The target was an aryl-sulfate sulfotransferase from Alphaproteobacteria.

Target sequence: METAALAPVLDRRPIKRSVTIAGHATSISLEPMFWQGLQALAQEQGRSLASLVAAIDRIRGDNGLPSAIRQVLYARASERSEKRFSALSPIEPGSPPDH

Starting minibinder sequence: NEEIDEEIMEELQELAIQIYYFIYVPRNGDGFSPSKIIKKLKRILRILKQLLKKTKDPEIRKAIREYIKVIRKLIKKIKN

Predicted structure:
């Protein structure tokens, strides 16, 4: 069994990190699973953690930045989970090709 | 097989983010109704039970069972 992503799902203690956004150091407190999710998403998009956080900051509107980050990560995880769940549903005979 | 177990571990990471989000949501008042949260948690529970059937790896099975336990506690807490 690998990593904090699977074992410490109950670790709810926030970790405070400084992230530079538009030249300003911004302090963000997030639970470990969300920091791991941010790092994974940034890696998937081929961008820095700071760049990803800045993008979320631009779209957050009236939401606080930690709340917006959690919402973005949840939305992504939920969409990916829905795709996998659809693939696990009753198996269609003659599985159709996708395009 | 090992390929299936790798896919299951990736799924577990996505499910963990969702479970952890719902542990946090009542703290922040993020706008999900209790019934919507329960519905989504029950969906995750079904996925976990399906994943448990697909793997023989004892460490992965242990992790899945822990997540199932967490979800059941969350559902009970939300209903109260």
């Amino acid at each position: 069994m690998e990593t904090a992503a699977l074992a410490p799902v109950l670790d709810r203690r926030p970790i405070k990190r400084s992230v530079t956004i538009a030249g300003h150091a911004t302090s963000i407190s997030l639970e470990p699973m969300f920091w791991q999710g941010l790092q994974a998403l940034a890696q998937e998009q081929g961008r820095s953690l700071a760049s990803l956080v800045a993008a979320i900051d631009r779209i957050r509107g009236d939401n606080g930045l930690p709340s917006a980050i959690r919402q973005v990560l949840y939305a992504r995880a939920s969409e990916r989970s829905e795709k996998r769940f659809s693939a696990l549903s009753p198996i269609e005979p003659g599985s159709p090709p996708d395009h | 097989n090992e390929e299936i177990d790798e896919e299951i571990m990736e799924e577990l990471q996505e499910l963990a983010i969702q479970i952890y989000y719902f542990i946090y949501v009542p703290r922040n008042g993020d706008g999900f109704s209790p019934s919507k949260i329960i519905k989504k948690l029950k969906r995750i529970l079904r996925i976990l039970k399906q994943l448990l059937k697909k793997t023989k790896d004892p460490e992965i099975r242990k992790a899945i069972r822990e997540y199932i336990k967490v979800i059941r506690k969350l559902i009970k807490k939300i209903k109260n």

The structures and binding effects described here, however plausible, were computed and not measured.

The first variant applied L12V/E14K/Y21F/Y24I to the starting design, the initial reference. Binder L12 touched target L6, E14 paired with target R80, Y21 lay against target F34, R70, Q71 and Y74, and Y24 hydrogen-bonded to target R70. The substitutions left the predicted hold on the target far looser. V12 lost steady contact, F21 lost target F34, I24 lost the hydrogen bond, and K14 sat near target R80 and R84. Charge repulsion may have contributed, but no substitution was isolated.

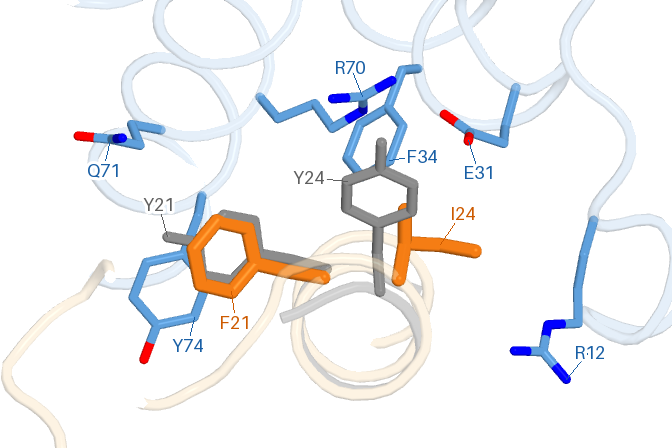
Y21F/Y24I with target R12, E31, F34, R70, Q71 and Y74, showing old side chains in gray, new ones in orange and target residues in blue. In every panel, a dashed line is a polar contact in that particular model; a bond that most other predictions lack is treated as absent in the text.

I19Y replaced a first-helix isoleucine that rested on target V9. All told, the variant was predicted to bind more weakly. Y19 hydrogen-bonded to target R12 instead, which apparently did not repay the lost nonpolar packing.

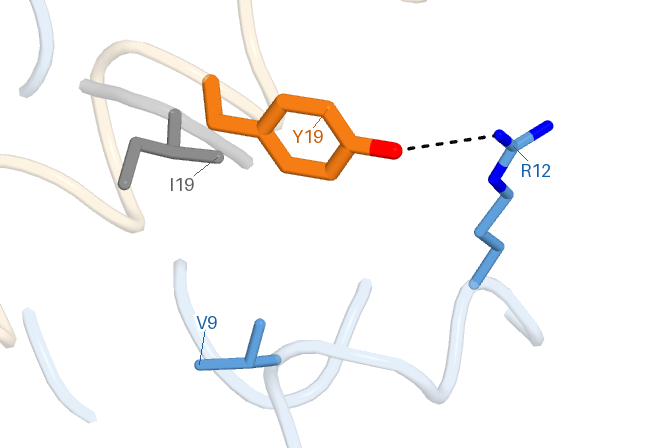
I19Y with target V9 and R12.

E14L removed the glutamate that touched target A77 and formed a salt bridge with R80. Per the model, it probably enhanced recognition of the target, and the variant became the reference. L14 lay along target A77, R80, S81 and R84. The exposed salt bridge may have been worth less than the cost of stripping water from the acid.

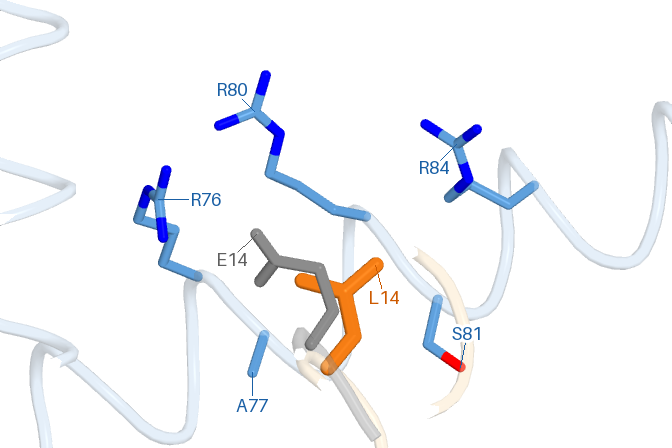
E14L with target A77, R80, S81 and R84.

E10K/E11I/Y20A/Y24H ran along the first helix. Binder E10 paired with target R84, while E11, Y20 and Y24 hydrogen-bonded respectively to target S81, the loop backbone around V9, and R70. Under this variant, the modelled interaction was favoured, and it became the reference. I11 met target R84 and F85, A20 sat on target M33 and F34, and H24 touched target D11 and E31. Binder I19 and I23 also reached target L10. New nonpolar packing plausibly outweighed placing K10 beside target R84, though the credit could not be divided.

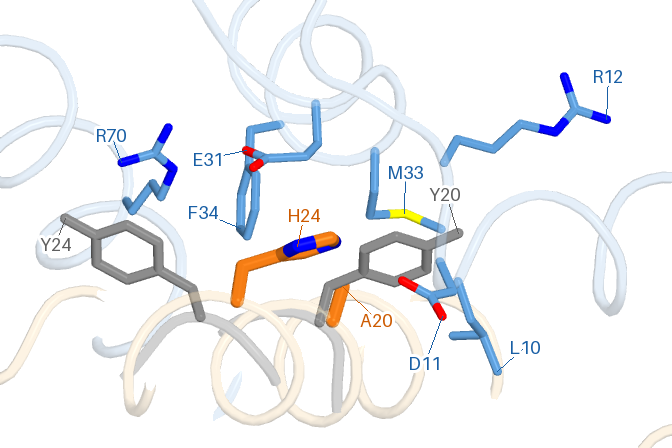
Y20A/Y24H with target L10, D11, E31, M33, F34 and R70.

In Q18L/R27D/K49S, only Q18 had steady contacts, touching target Y74, A77 and S78 and hydrogen-bonding to S81 and the A77 backbone. The calculation suggested essentially unchanged binding, and the reference stayed. L18 kept the packing without the hydrogen bonds, which therefore seemed dispensable.

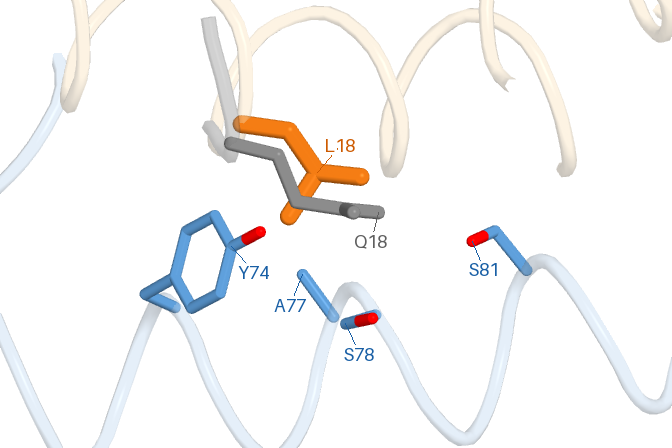
Q18L with target Y74, A77, S78 and S81.

F22L removed a ring that leaned on target Y74. Upon this substitution, the complex was predicted to form about as readily, and the reference was kept. L22 still reached target Y74, so an aromatic ring appeared unnecessary.

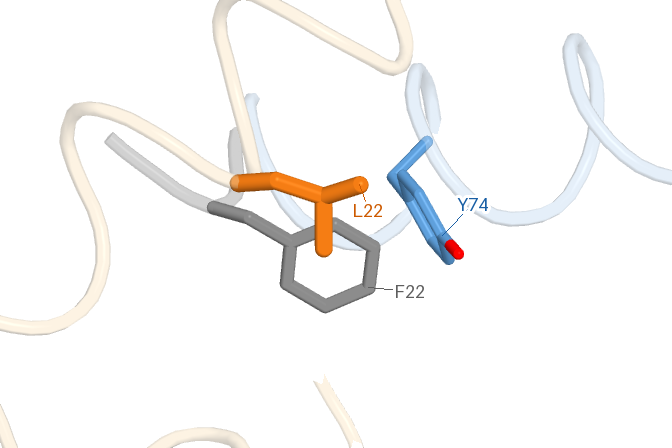
F22L with target Y74.

A20R put a long, charged side chain where alanine met target M33 and F34. It left the predicted hold far looser than that of the reference. No reliable bound arrangement emerged, probably because arginine was too bulky and polar for this hydrophobic patch.

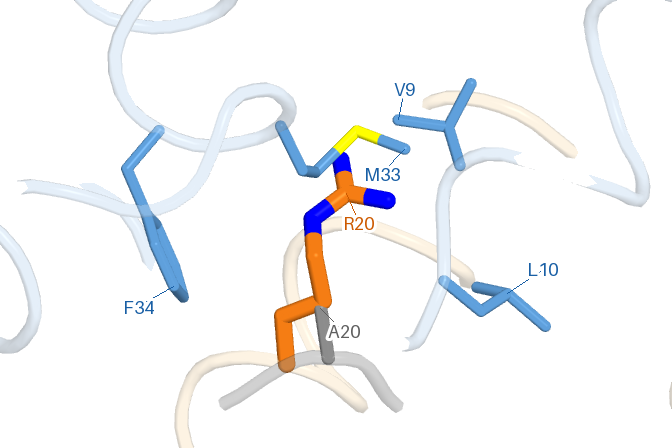
A20R laid onto the reference pose, with target V9, L10, M33 and F34.

I4L/Q18M/V70D altered I4, which grazed target L88, Q18, which lay by target Y74, A77 and S78, and third-helix V70, which touched target L10. Overall, the variant was expected to bind far more weakly, and it could not be placed with confidence. Since position 18 had tolerated leucine, an acid facing nonpolar target L10 was the likeliest cause, though unproven.

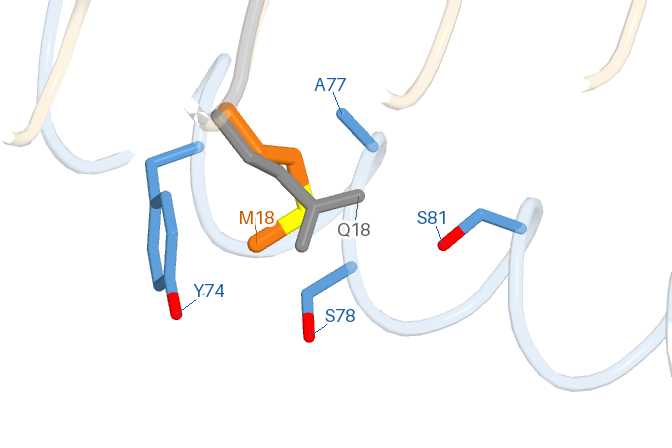
Q18M laid onto the reference pose, with target Y74, A77, S78 and S81.

Q18L alone removed the amide that bonded to target A77 and S81. Per the model, it probably left recognition intact, and it was not carried forward. L18 again covered target Y74, A77 and S78, so nonpolar contact seemed able to stand in for the hydrogen bonds.

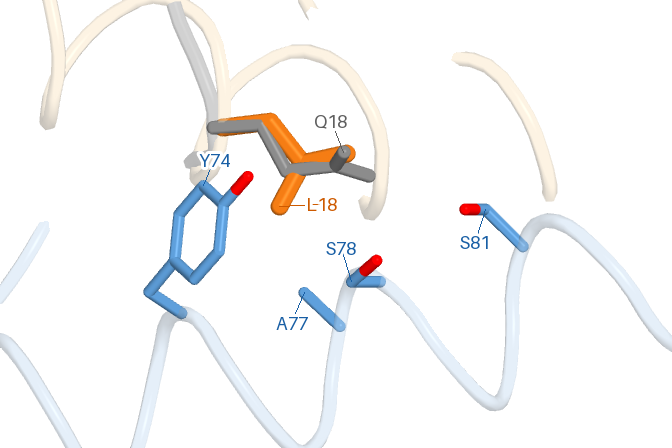
Q18L with target Y74, A77, S78 and S81.

L14S shortened the leucine lying on target A77, R80 and S81. Under this variant, the computed interaction was about the same, and the reference stood. S14 kept target A77 and S81, and binder L15 also reached S81. The earlier gain from E14L thus perhaps owed more to losing the acid than to adding leucine.

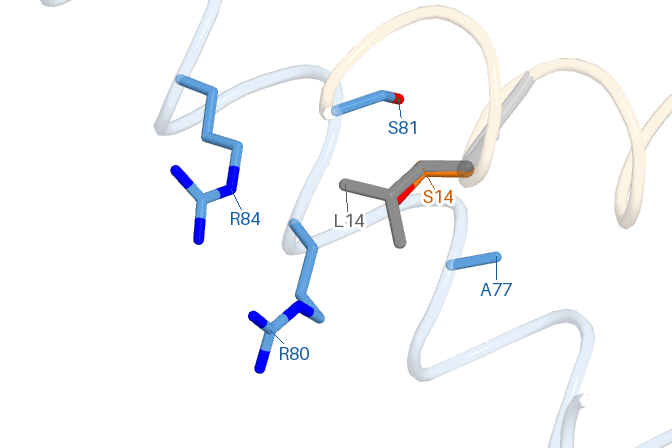
L14S with target A77, R80, S81 and R84.

I68M changed a third-helix residue with no lasting target contact. Scoring suggested much the same binding, and it was not adopted. M68 likewise stayed clear of the target, which probably explained the indifference.

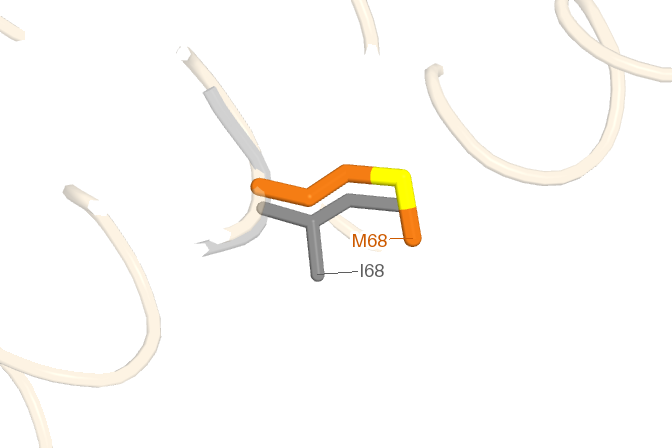
I68M, with no target residue near enough to draw.

I4Y/Y21D/I47K changed I4, at the edge of target L88, Y21, set against target F34, R70, Q71 and Y74, and second-helix I47, on target F85. Upon these substitutions, the complex was predicted to form far less readily, with no dependable pose. Putting charges into two largely nonpolar contacts was the likely reason, but their shares were unknown.

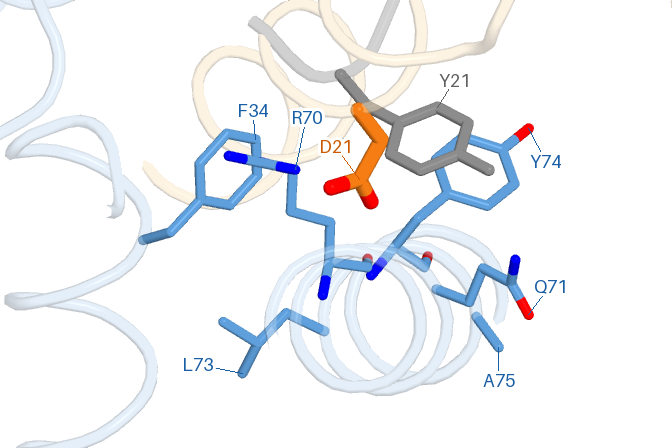
Y21D laid onto the reference pose, with target F34, R70, Q71 and Y74.

In D5L/A16L/E59A, D5 had no steady partner, A16 sat on target M33, and E59 brushed target M1 and T3. The substitutions left the modelled grip far looser. The binder shifted, L16 met target V9 instead, and binder I17 and I19 lost target M33 and L10 respectively. Extra bulk at position 16 may have pushed the helix out of place.

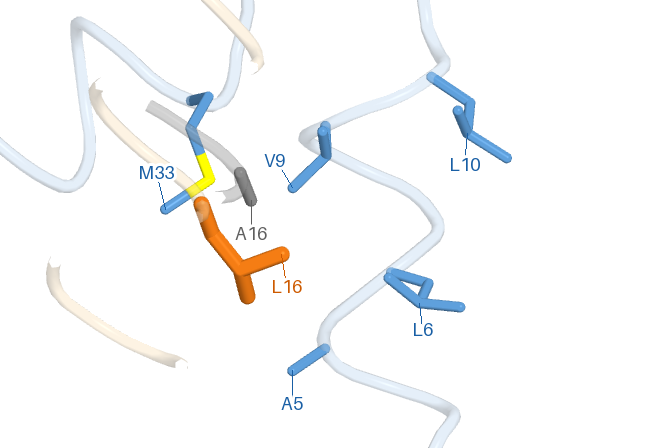
A16L with target L6, V9, L10 and M33.

Q13P/P26V/F32M changed two first-helix residues without steady target contacts, plus loop residue F32, which touched target Y74. All told, the variant was predicted to bind more strongly, and it became the reference. None of the new side chains held the target, but binder H24 gained a hydrogen bond to target E31 and contact with R70, while binder R27 paired with target D11. Moving a proline may have reshaped the helix, though the contacts did not identify the responsible substitution.

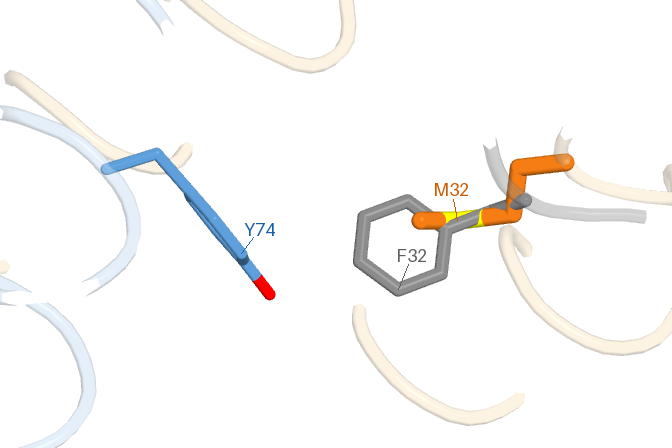
F32M with target Y74.

L14Q/Q50K/K54F altered L14, on target A77, R80 and S81, and second-helix Q50 and K54, on target F85 and L88 respectively. Per the model, recognition probably stayed as it was, and so did the reference. Each new residue kept the same partners, suggesting permissive sites.

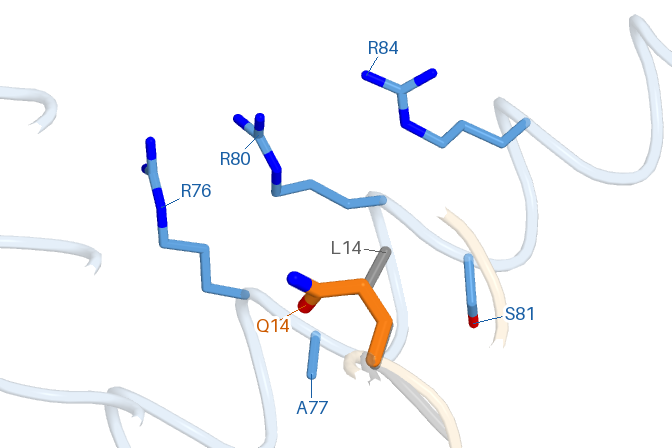
L14Q with target A77, R80, S81 and R84.

L14G/Q18L/E66N changed two residues that flanked target A77, along with E66, which had no steady contact. The predicted interaction was largely unaffected, and the variant was set aside. G14 only grazed target A77 and S81, while L18 kept its packing, again implying that position 14 needed little bulk.

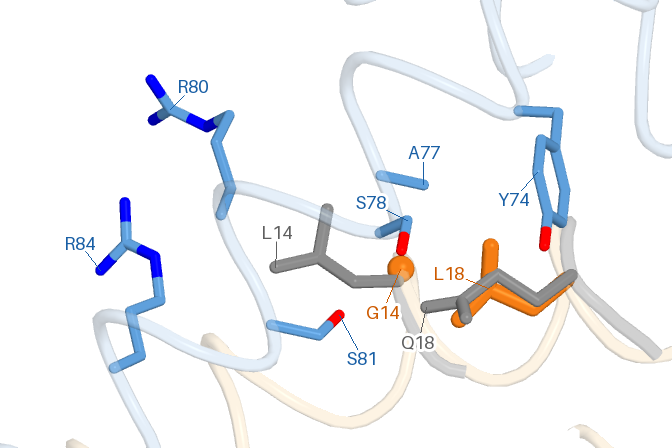
L14G/Q18L with target Y74, A77, S78, R80 and S81.

A20Y/K62M/E66F restored tyrosine where alanine met target M33 and F34, and changed two third-helix residues that lacked steady contacts. Scoring suggested poorer binding. Y20 hydrogen-bonded to the backbone of target V9 and L10, and F66 reached target P8, but binder I19 and I23 both lost target L10. The large ring probably displaced that loop, in keeping with the other results at position 20.

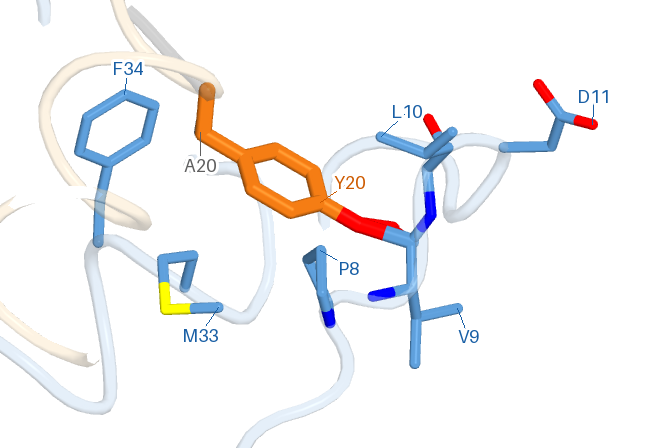
A20Y with target V9, L10, M33 and F34.

I47M replaced the isoleucine against target F85. The modelled complex formed about as readily, and the reference was retained. M47 kept target F85 and added S81 and E82, so the wider contact apparently brought no net benefit.

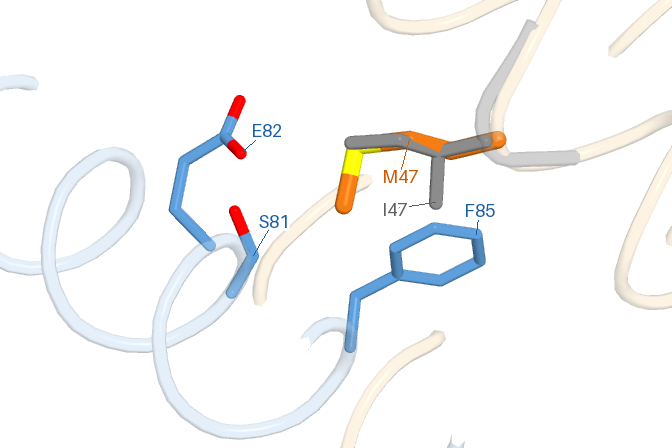
I47M with target S81, E82 and F85.

The best design overall carried E10K/E11I/Q13P/E14L/Y20A/Y24H/P26V/F32M and was predicted to bind far better than the start.

Final sequence: NEEIDEEIMKILPLLAIQIAYFIHVVRNGDGMSPSKIIKKLKRILRILKQLLKKTKDPEIRKAIREYIKVIRKLIKKIKN

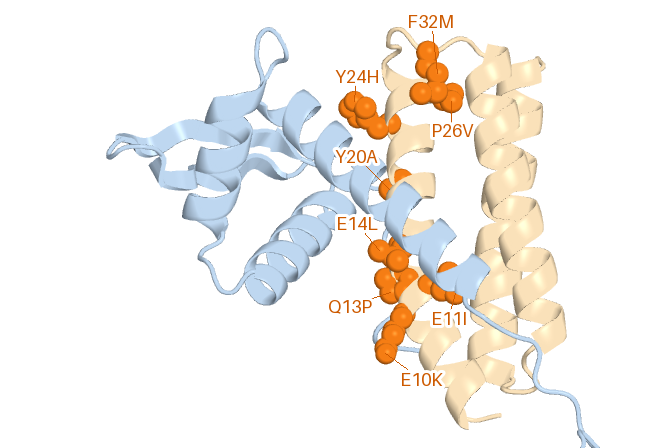
The final complex, with the target in pale blue, the binder in pale orange and side chains that differ from the start as orange spheres.

The predictions favoured a largely nonpolar face on the binder's first helix. Small A16 and A20 fitted the target's M33 and F34 patch, flanked by binder I17 on target M33, L73 and A77 and binder Y21 on target F34, R70, Q71 and Y74. Hydrophobic binder I19, I23, Y67 and V70 gathered around target L10, while I11 and I47 covered target F85. At the rim, binder E7, H24, R27 and R43 made polar pairs with target R84, E31, D11 and E82 respectively.

Binder position 14 accepted neutral residues of varied size, 18 and 22 accepted leucine, and 47 accepted methionine. The predictions disfavoured glutamate at 14, tyrosine at 19 and arginine at 20. On the weaker evidence of combined substitutions, they also disfavoured bulk at 16 or 20 and charge at 21, 47 or 70. Preserving close nonpolar packing generally fared better than trading it for hydrogen bonds.